A phenylalanine, its broad ring set beside small alanines on a helix, is the landmark of this site on a TIGR01841 family phasin. The site is mostly helical and rich in nonpolar side chains, and the binder is a minibinder of 64 residues built from two helices. Every structure and binding outcome here is a computer prediction, not a measurement.

Target sequence: MAADKTFEIPEQIRAFAEKSVEQAKKAVDDFISATHKAVDKVETSSAEVQSGALDLNKKVLSLAEENLANAFEHAQKLIKAKDPQELLTLQGEYLKAQAASFGEQVRQIGDAAAKTVSSITEKVTKG

Starting binder sequence: MTVEEALELARKQIHNAADVLQPLINLAEGLGDDDGERKARAAQDVAYDLEDIFIEMLKQYRNN

Here is the predicted structure of the unmutated complex.
Amino acid sequence: MAADKTFEIPEQIRAFAEKSVEQAKKAVDDFISATHKAVDKVETSSAEVQSGALDLNKKVLSLAEENLANAFEHAQKLIKAKDPQELLTLQGEYLKAQAASFGEQVRQIGDAAAKTVSSITEKVTKG
Amino acid sequence: MTVEEALELARKQIHNAADVLQPLINLAEGLGDDDGERKARAAQDVAYDLEDIFIEMLKQYRNN
């Protein structure tokens, strides 16, 4: 197999990468939690003015959080892979999961954007 | 899919995660969330470090 000579990641590099991924997961989780609290505060104060614009921000944030968590988790799995077959299997599963979610993400962004445009149009015509 | 293609895809995936963190950092700045901003910047730095690990794995694979 053409991959044998590059697949064996030196254990020192693997250990460093695993530690780095755990630190990044913690930092991202903490950031997402803090951002949810901040968005909730804005939603409460703005609820009577612009639900469409808030919905777009929440959809973008939700998709970003999901993609970040998946990306870091996937990187951790790939770094822990012990042989080429496991690495290829993990990438295939990740691509399948991403393809399955892509259409849904596009629809969610489109719905939020349409709601935002409708809210802006109504505000302009009333103003 | 080859091992090289899988590693290049992994590199691209973590690079994109680092890019997505920038608007979240900007949001934390705008909200005055100093702790959130610091944590998001740390996550972005780690994502770039992980990208560098995949770049090194690709380099070793291509040179061997």

The landmark is target F72, which meets binder I14 from helix 1 and binder A47 and L50 from helix 2. Toward one end of the interface lies target F31, and toward the other lie target P84, L87 and Q91. Each design makes one swap in the working design, the best binder so far, and is compared with it.

## Design 1: T2->Y

The swap T2->Y is computed to be unfavorable. Binder T2 lies in the loop before helix 1 and only grazes target L88. With tyrosine there, no reliable pose emerges. So slight a contact explains little, although threonine often caps the start of a helix and a bulky ring may do that job poorly. T2 stays.

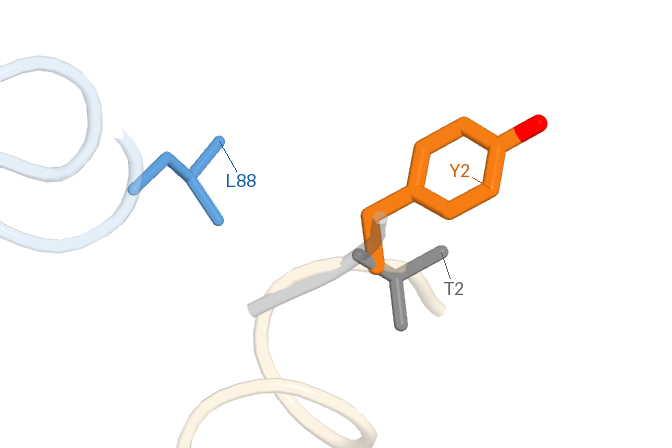
T2->Y near target L88, with the variant laid onto the earlier pose, the old side chain in gray, the new one in orange and target residues in blue. Dashes in these pictures mark polar contacts in a single prediction; some don't hold up in repeat predictions, and the text doesn't count them.

## Design 2: L50->Q

With L50->Q, predicted affinity is lower. Binder L50, on helix 2, packs against target V21 and F72, while the glutamine variant has no dependable placement on the target. Glutamine is similar in size to leucine but ends in an amide that needs hydrogen-bond partners. Valine and phenylalanine side chains offer none, which probably accounts for the loss. The leucine is retained.

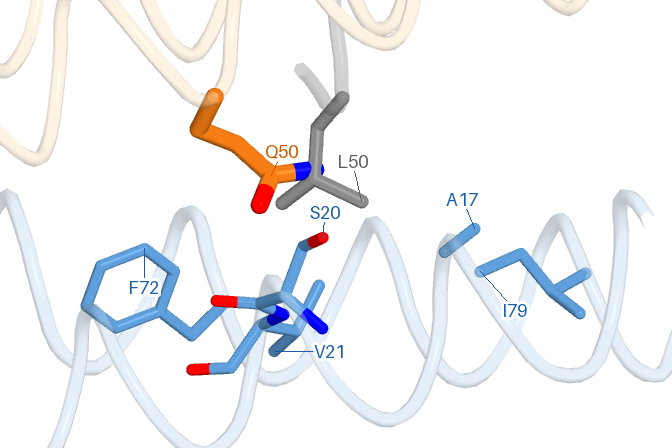
L50->Q among target A17, S20, V21, F72 and I79.

## Design 3: G36->E

The design carrying G36->E underperforms in silico. Binder G36, early in helix 2, just brushes target F31, and with glutamate the bound pose becomes uncertain. The swap puts bulk and negative charge near an aromatic ring and the acidic target D30, so crowding or repulsion could be responsible. The working design keeps its glycine.

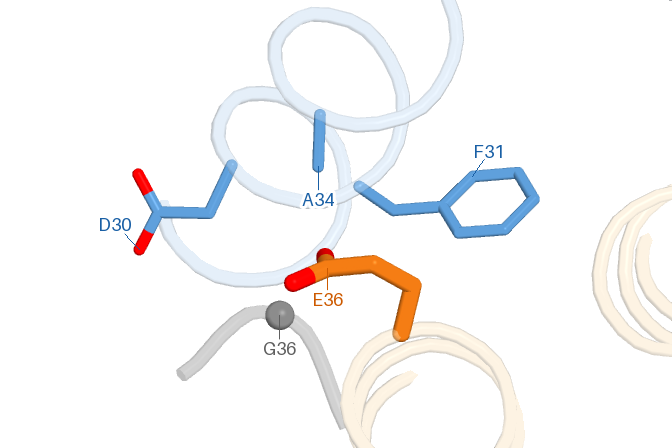
G36->E beside target D30, F31 and A34.

## Design 4: Y61->W

Predicted affinity increases sharply with Y61->W. Near the end of binder helix 2, the tyrosine rests on target T6. The tryptophan instead packs against target F7 and P84, while elsewhere binder A6 stops packing on target Q91.

Target F7 and P84 are far apart in sequence, and the larger indole ring reaches both. Phenylalanine and proline are good partners for a flat aromatic face, so bridging them plausibly outweighs the lost contacts. W61 enters the working design.

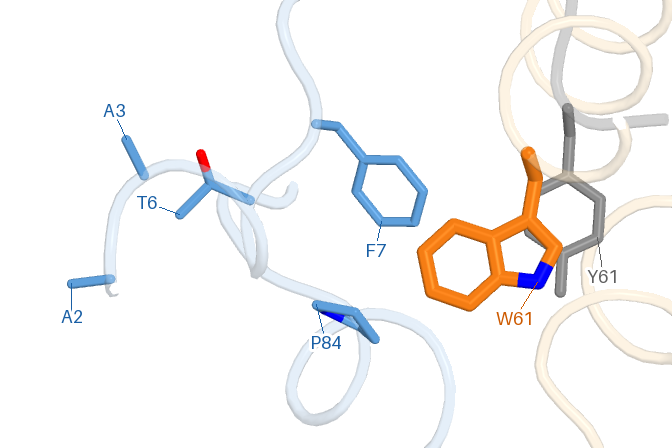
Y61->W with target A2, A3, T6, F7 and P84.

## Design 5: K59->E

K59->E leaves predicted affinity about the same. Neither lysine nor glutamate at this position on binder helix 2 makes a lasting contact with the target. Even a charge reversal can pass unnoticed when the side chain has no partner across the interface. With nothing gained, K59 remains.

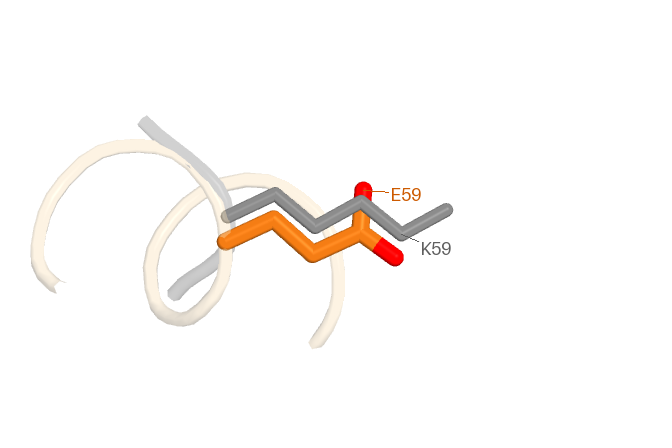
K59->E, with no target residue close enough to be drawn.

## Design 6: N16->S

The swap N16->S is computed to be neutral. Binder N16, on helix 1, has no persistent target contact, and neither does serine. At the binder's far end, N64 gains a backbone hydrogen bond to target K5, but this brings no evident benefit. The swap is not carried forward.

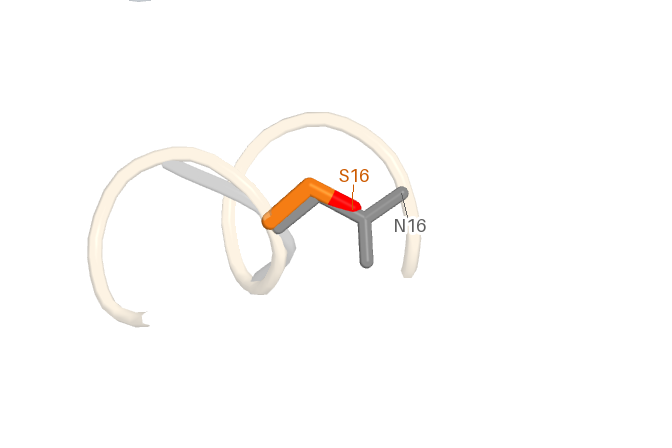
N16->S, shown without target residues because none lies near enough.

## Design 7: I14->H

I14->H is expected to give a much weaker binder. In the working design, I14 on helix 1 packs against target F72 and A75. With histidine, the prediction cannot settle on a pose. A flat, polar imidazole is likely a poor replacement for a branched hydrocarbon on this patch, where its nitrogens would be shielded from water with little in return. As at binder position 50, a polar group fares badly next to target F72, and I14 is kept.

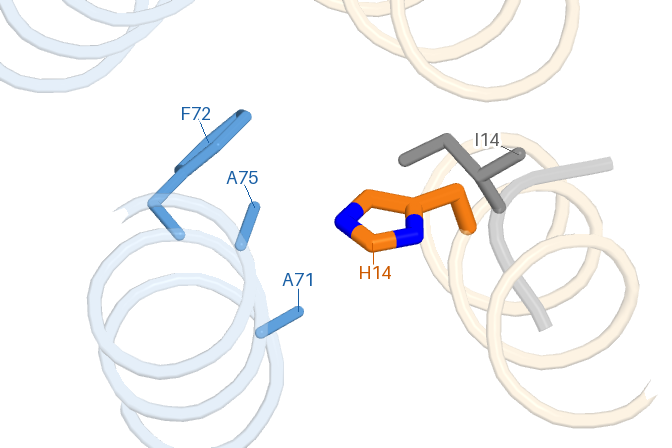
I14->H facing target A71, F72 and A75.

## Design 8: A43->S

Predicted affinity falls steeply with A43->S. Binder A43, on helix 2, packs against target A24. In the variant the pose shifts, and the serine makes only glancing contact with target E65 and L68.

The effects spread along the binder. Its I14 leaves target F72, its A6 loses a backbone hydrogen bond to target Q91, and its V3 trades target F7 for P84 and L87, while its M1 picks up target I9. Serine adds only a hydroxyl, but a close fit between two alanines may have neither room nor a partner for one. A43 stays.

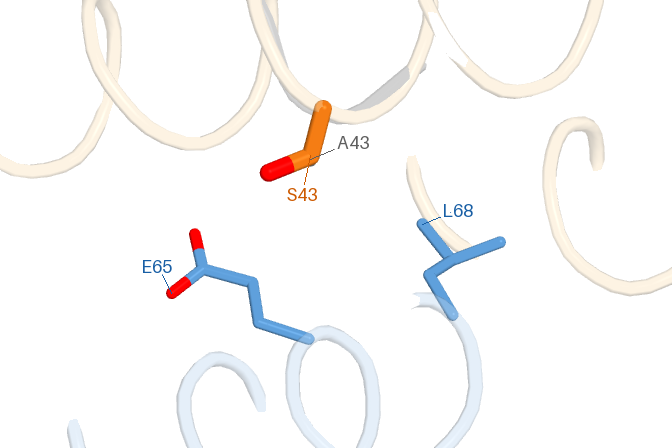
A43->S near target E65 and L68, with the old binder laid onto the new pose.

## Design 9: L7->K

The swap L7->K is computed to be strongly unfavorable. Binder L7, on helix 1, lies against target L87, and the lysine variant yields no trustworthy pose. Although lysine has a hydrocarbon stem, its charged tip is costly to remove from water. That cost, together with the lost leucine-to-leucine packing, is the likely explanation. The working design retains L7.

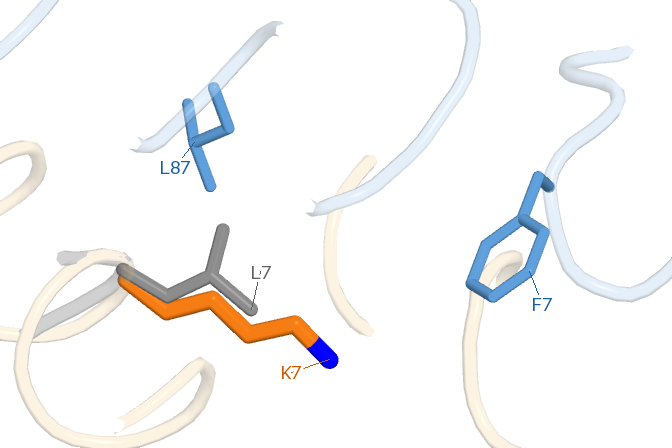
L7->K next to target F7 and L87.

## Design 10: L24->A

With L24->A, predicted affinity is far lower. Binder L24, on helix 1, packs against target F31, and trimming it to alanine leaves the binder's placement unresolved. Both side chains are nonpolar, so the problem appears to be size. A methyl group would leave empty much of the space that leucine fills, against the target or between the binder's own helices. L24 is kept.

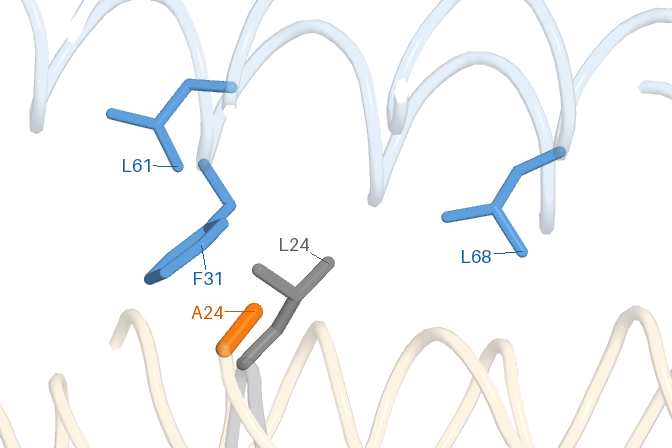
L24->A with target F31, L61 and L68, the variant laid onto the earlier pose.

## Design 11: A28->L

A28->L performs about as well as the working design in silico. Alanine and leucine at this position on binder helix 1 both pack against target F31, and in the variant binder L21 and A40 also meet that ring. There seems to be room for a larger nonpolar side chain, but the contacts do not explain why the extra packing earns nothing. A28 remains.

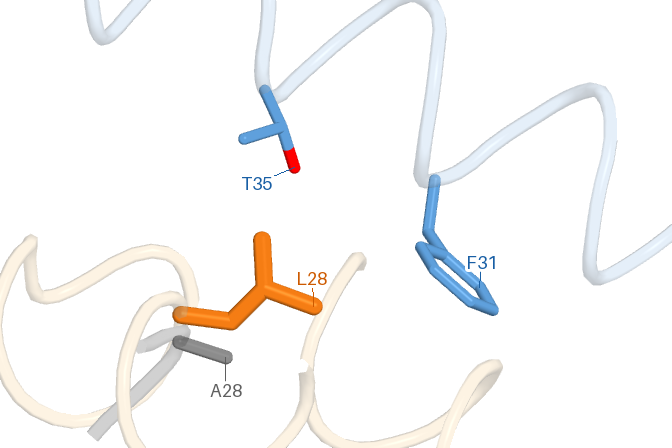
A28->L beside target F31 and T35.

## Design 12: A10->G

The design with A10->G is expected to be a stronger binder. On binder helix 1, alanine and glycine alike make only faint contact with target L78 and Q91. The gains appear nearby, where binder M1 now packs on target Q91, binder V3 on target P84 and binder A6 on target L87.

Glycine usually destabilizes a helix, but here removing a methyl group may let the start of helix 1 settle closer to the target. G10 joins W61 in the working design.

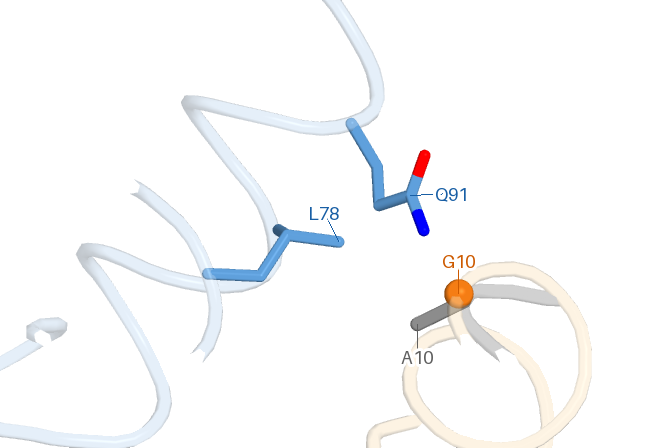
A10->G opposite target L78 and Q91.

## Design 13: Q13->Y

Q13->Y underperforms by a wide margin in silico. In the working design, Q13 on helix 1 hydrogen-bonds to target H74 and Q91 and packs against target Y94. The tyrosine variant finds no convincing pose. Glutamine's flexible arm ends in an amide that can both donate and accept hydrogen bonds, and a rigid ring with a more distant hydroxyl probably cannot match that geometry. Q13 is retained.

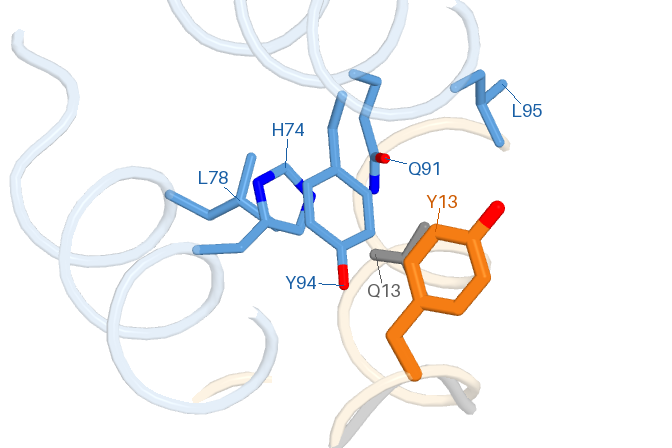
Q13->Y among target H74, L78, Q91, Y94 and L95, with the variant laid onto the earlier pose.

## Design 14: V3->W

Predicted affinity decreases greatly with V3->W. Binder V3, at the start of helix 1, packs against target P84, and with tryptophan no pose can be assigned with confidence. Binder W61 already lies against the same proline, so a second indole may have nowhere to go. The worth of a large ring seems to depend on where it is attached. V3 stays.

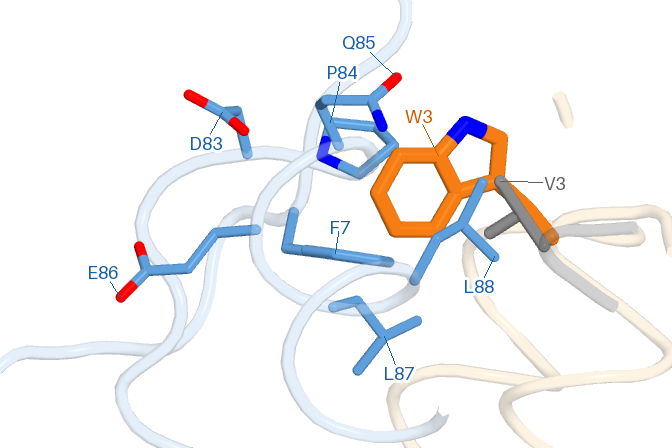
V3->W near target F7, P84, L87 and L88, with the variant laid onto the earlier pose.

## Design 15: L9->R

Predicted affinity is essentially unchanged by L9->R. Binder L9, on helix 1, packs against target Q91 and L95, and arginine keeps only the contact with L95. Its long stem can presumably lie along that leucine while the charged end reaches water, which suggests a position more exposed than binder position 7. The working design keeps L9.

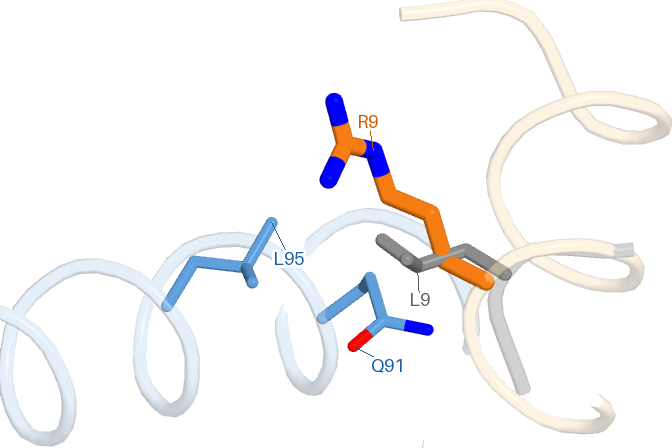
L9->R alongside target Q91 and L95.

## Design 16: A40->V

The swap A40->V is computed to be favorable. In the working design, A40 on helix 2 has no consistent target contact, although it touched target F31 in the starting design. Valine packs against that ring, while binder L24 loses its own contact with it. The branched side chain probably spans a gap that alanine leaves open, and the exchange appears worthwhile. V40 is carried forward.

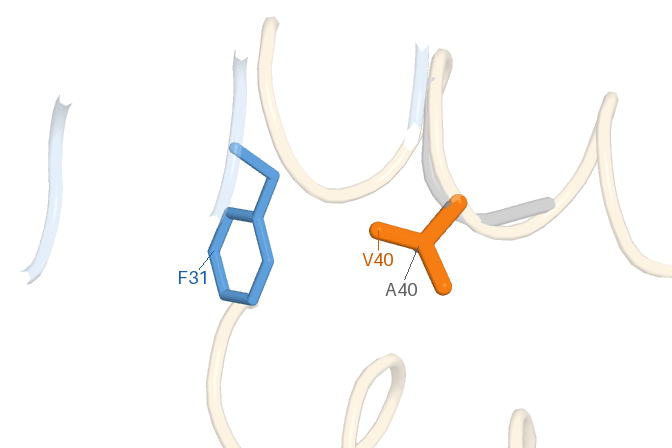
A40->V next to target F31.

## The resulting binder

The best design overall combines Y61->W, A10->G and A40->V. Its predicted affinity is much higher than that of the starting design, and its interface is modelled with confidence.

Final binder sequence: MTVEEALELGRKQIHNAADVLQPLINLAEGLGDDDGERKVRAAQDVAYDLEDIFIEMLKQWRNN

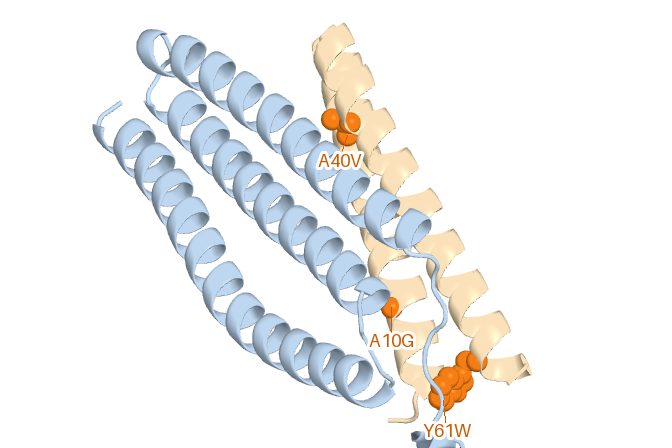
The whole final complex, with the target in pale blue, the binder in pale orange and the side chains that differ from the start as orange spheres.

## What this target wants

The predictions favor nonpolar side chains around target F72. Binder I14 and L50 pack there, and a polar replacement at either lowers predicted affinity. In the final model, binder L21, V46 and A47 share that ring, while binder F54 covers target A75, L78 and I79, though these positions were not varied.

At one end, the predictions favor tryptophan at binder position 61, bridging target F7 and P84, with a compact valine at position 3 and leucine at position 7. At the other, they favor valine at position 40 against target F31 and a full-sized leucine at position 24, which finally rests on target I32. Small residues are preferred at binder positions 10, 36 and 43. Glutamine at position 13 supplies hydrogen bonds to target H74 and Q91.

The changes to avoid, by these predictions, are polar or charged groups at binder positions 7, 14, 36, 43 and 50, large rings at positions 2, 3 and 13, and loss of bulk at position 24. Binder positions 9, 16, 28 and 59 tolerate the swaps tried, with no computed gain.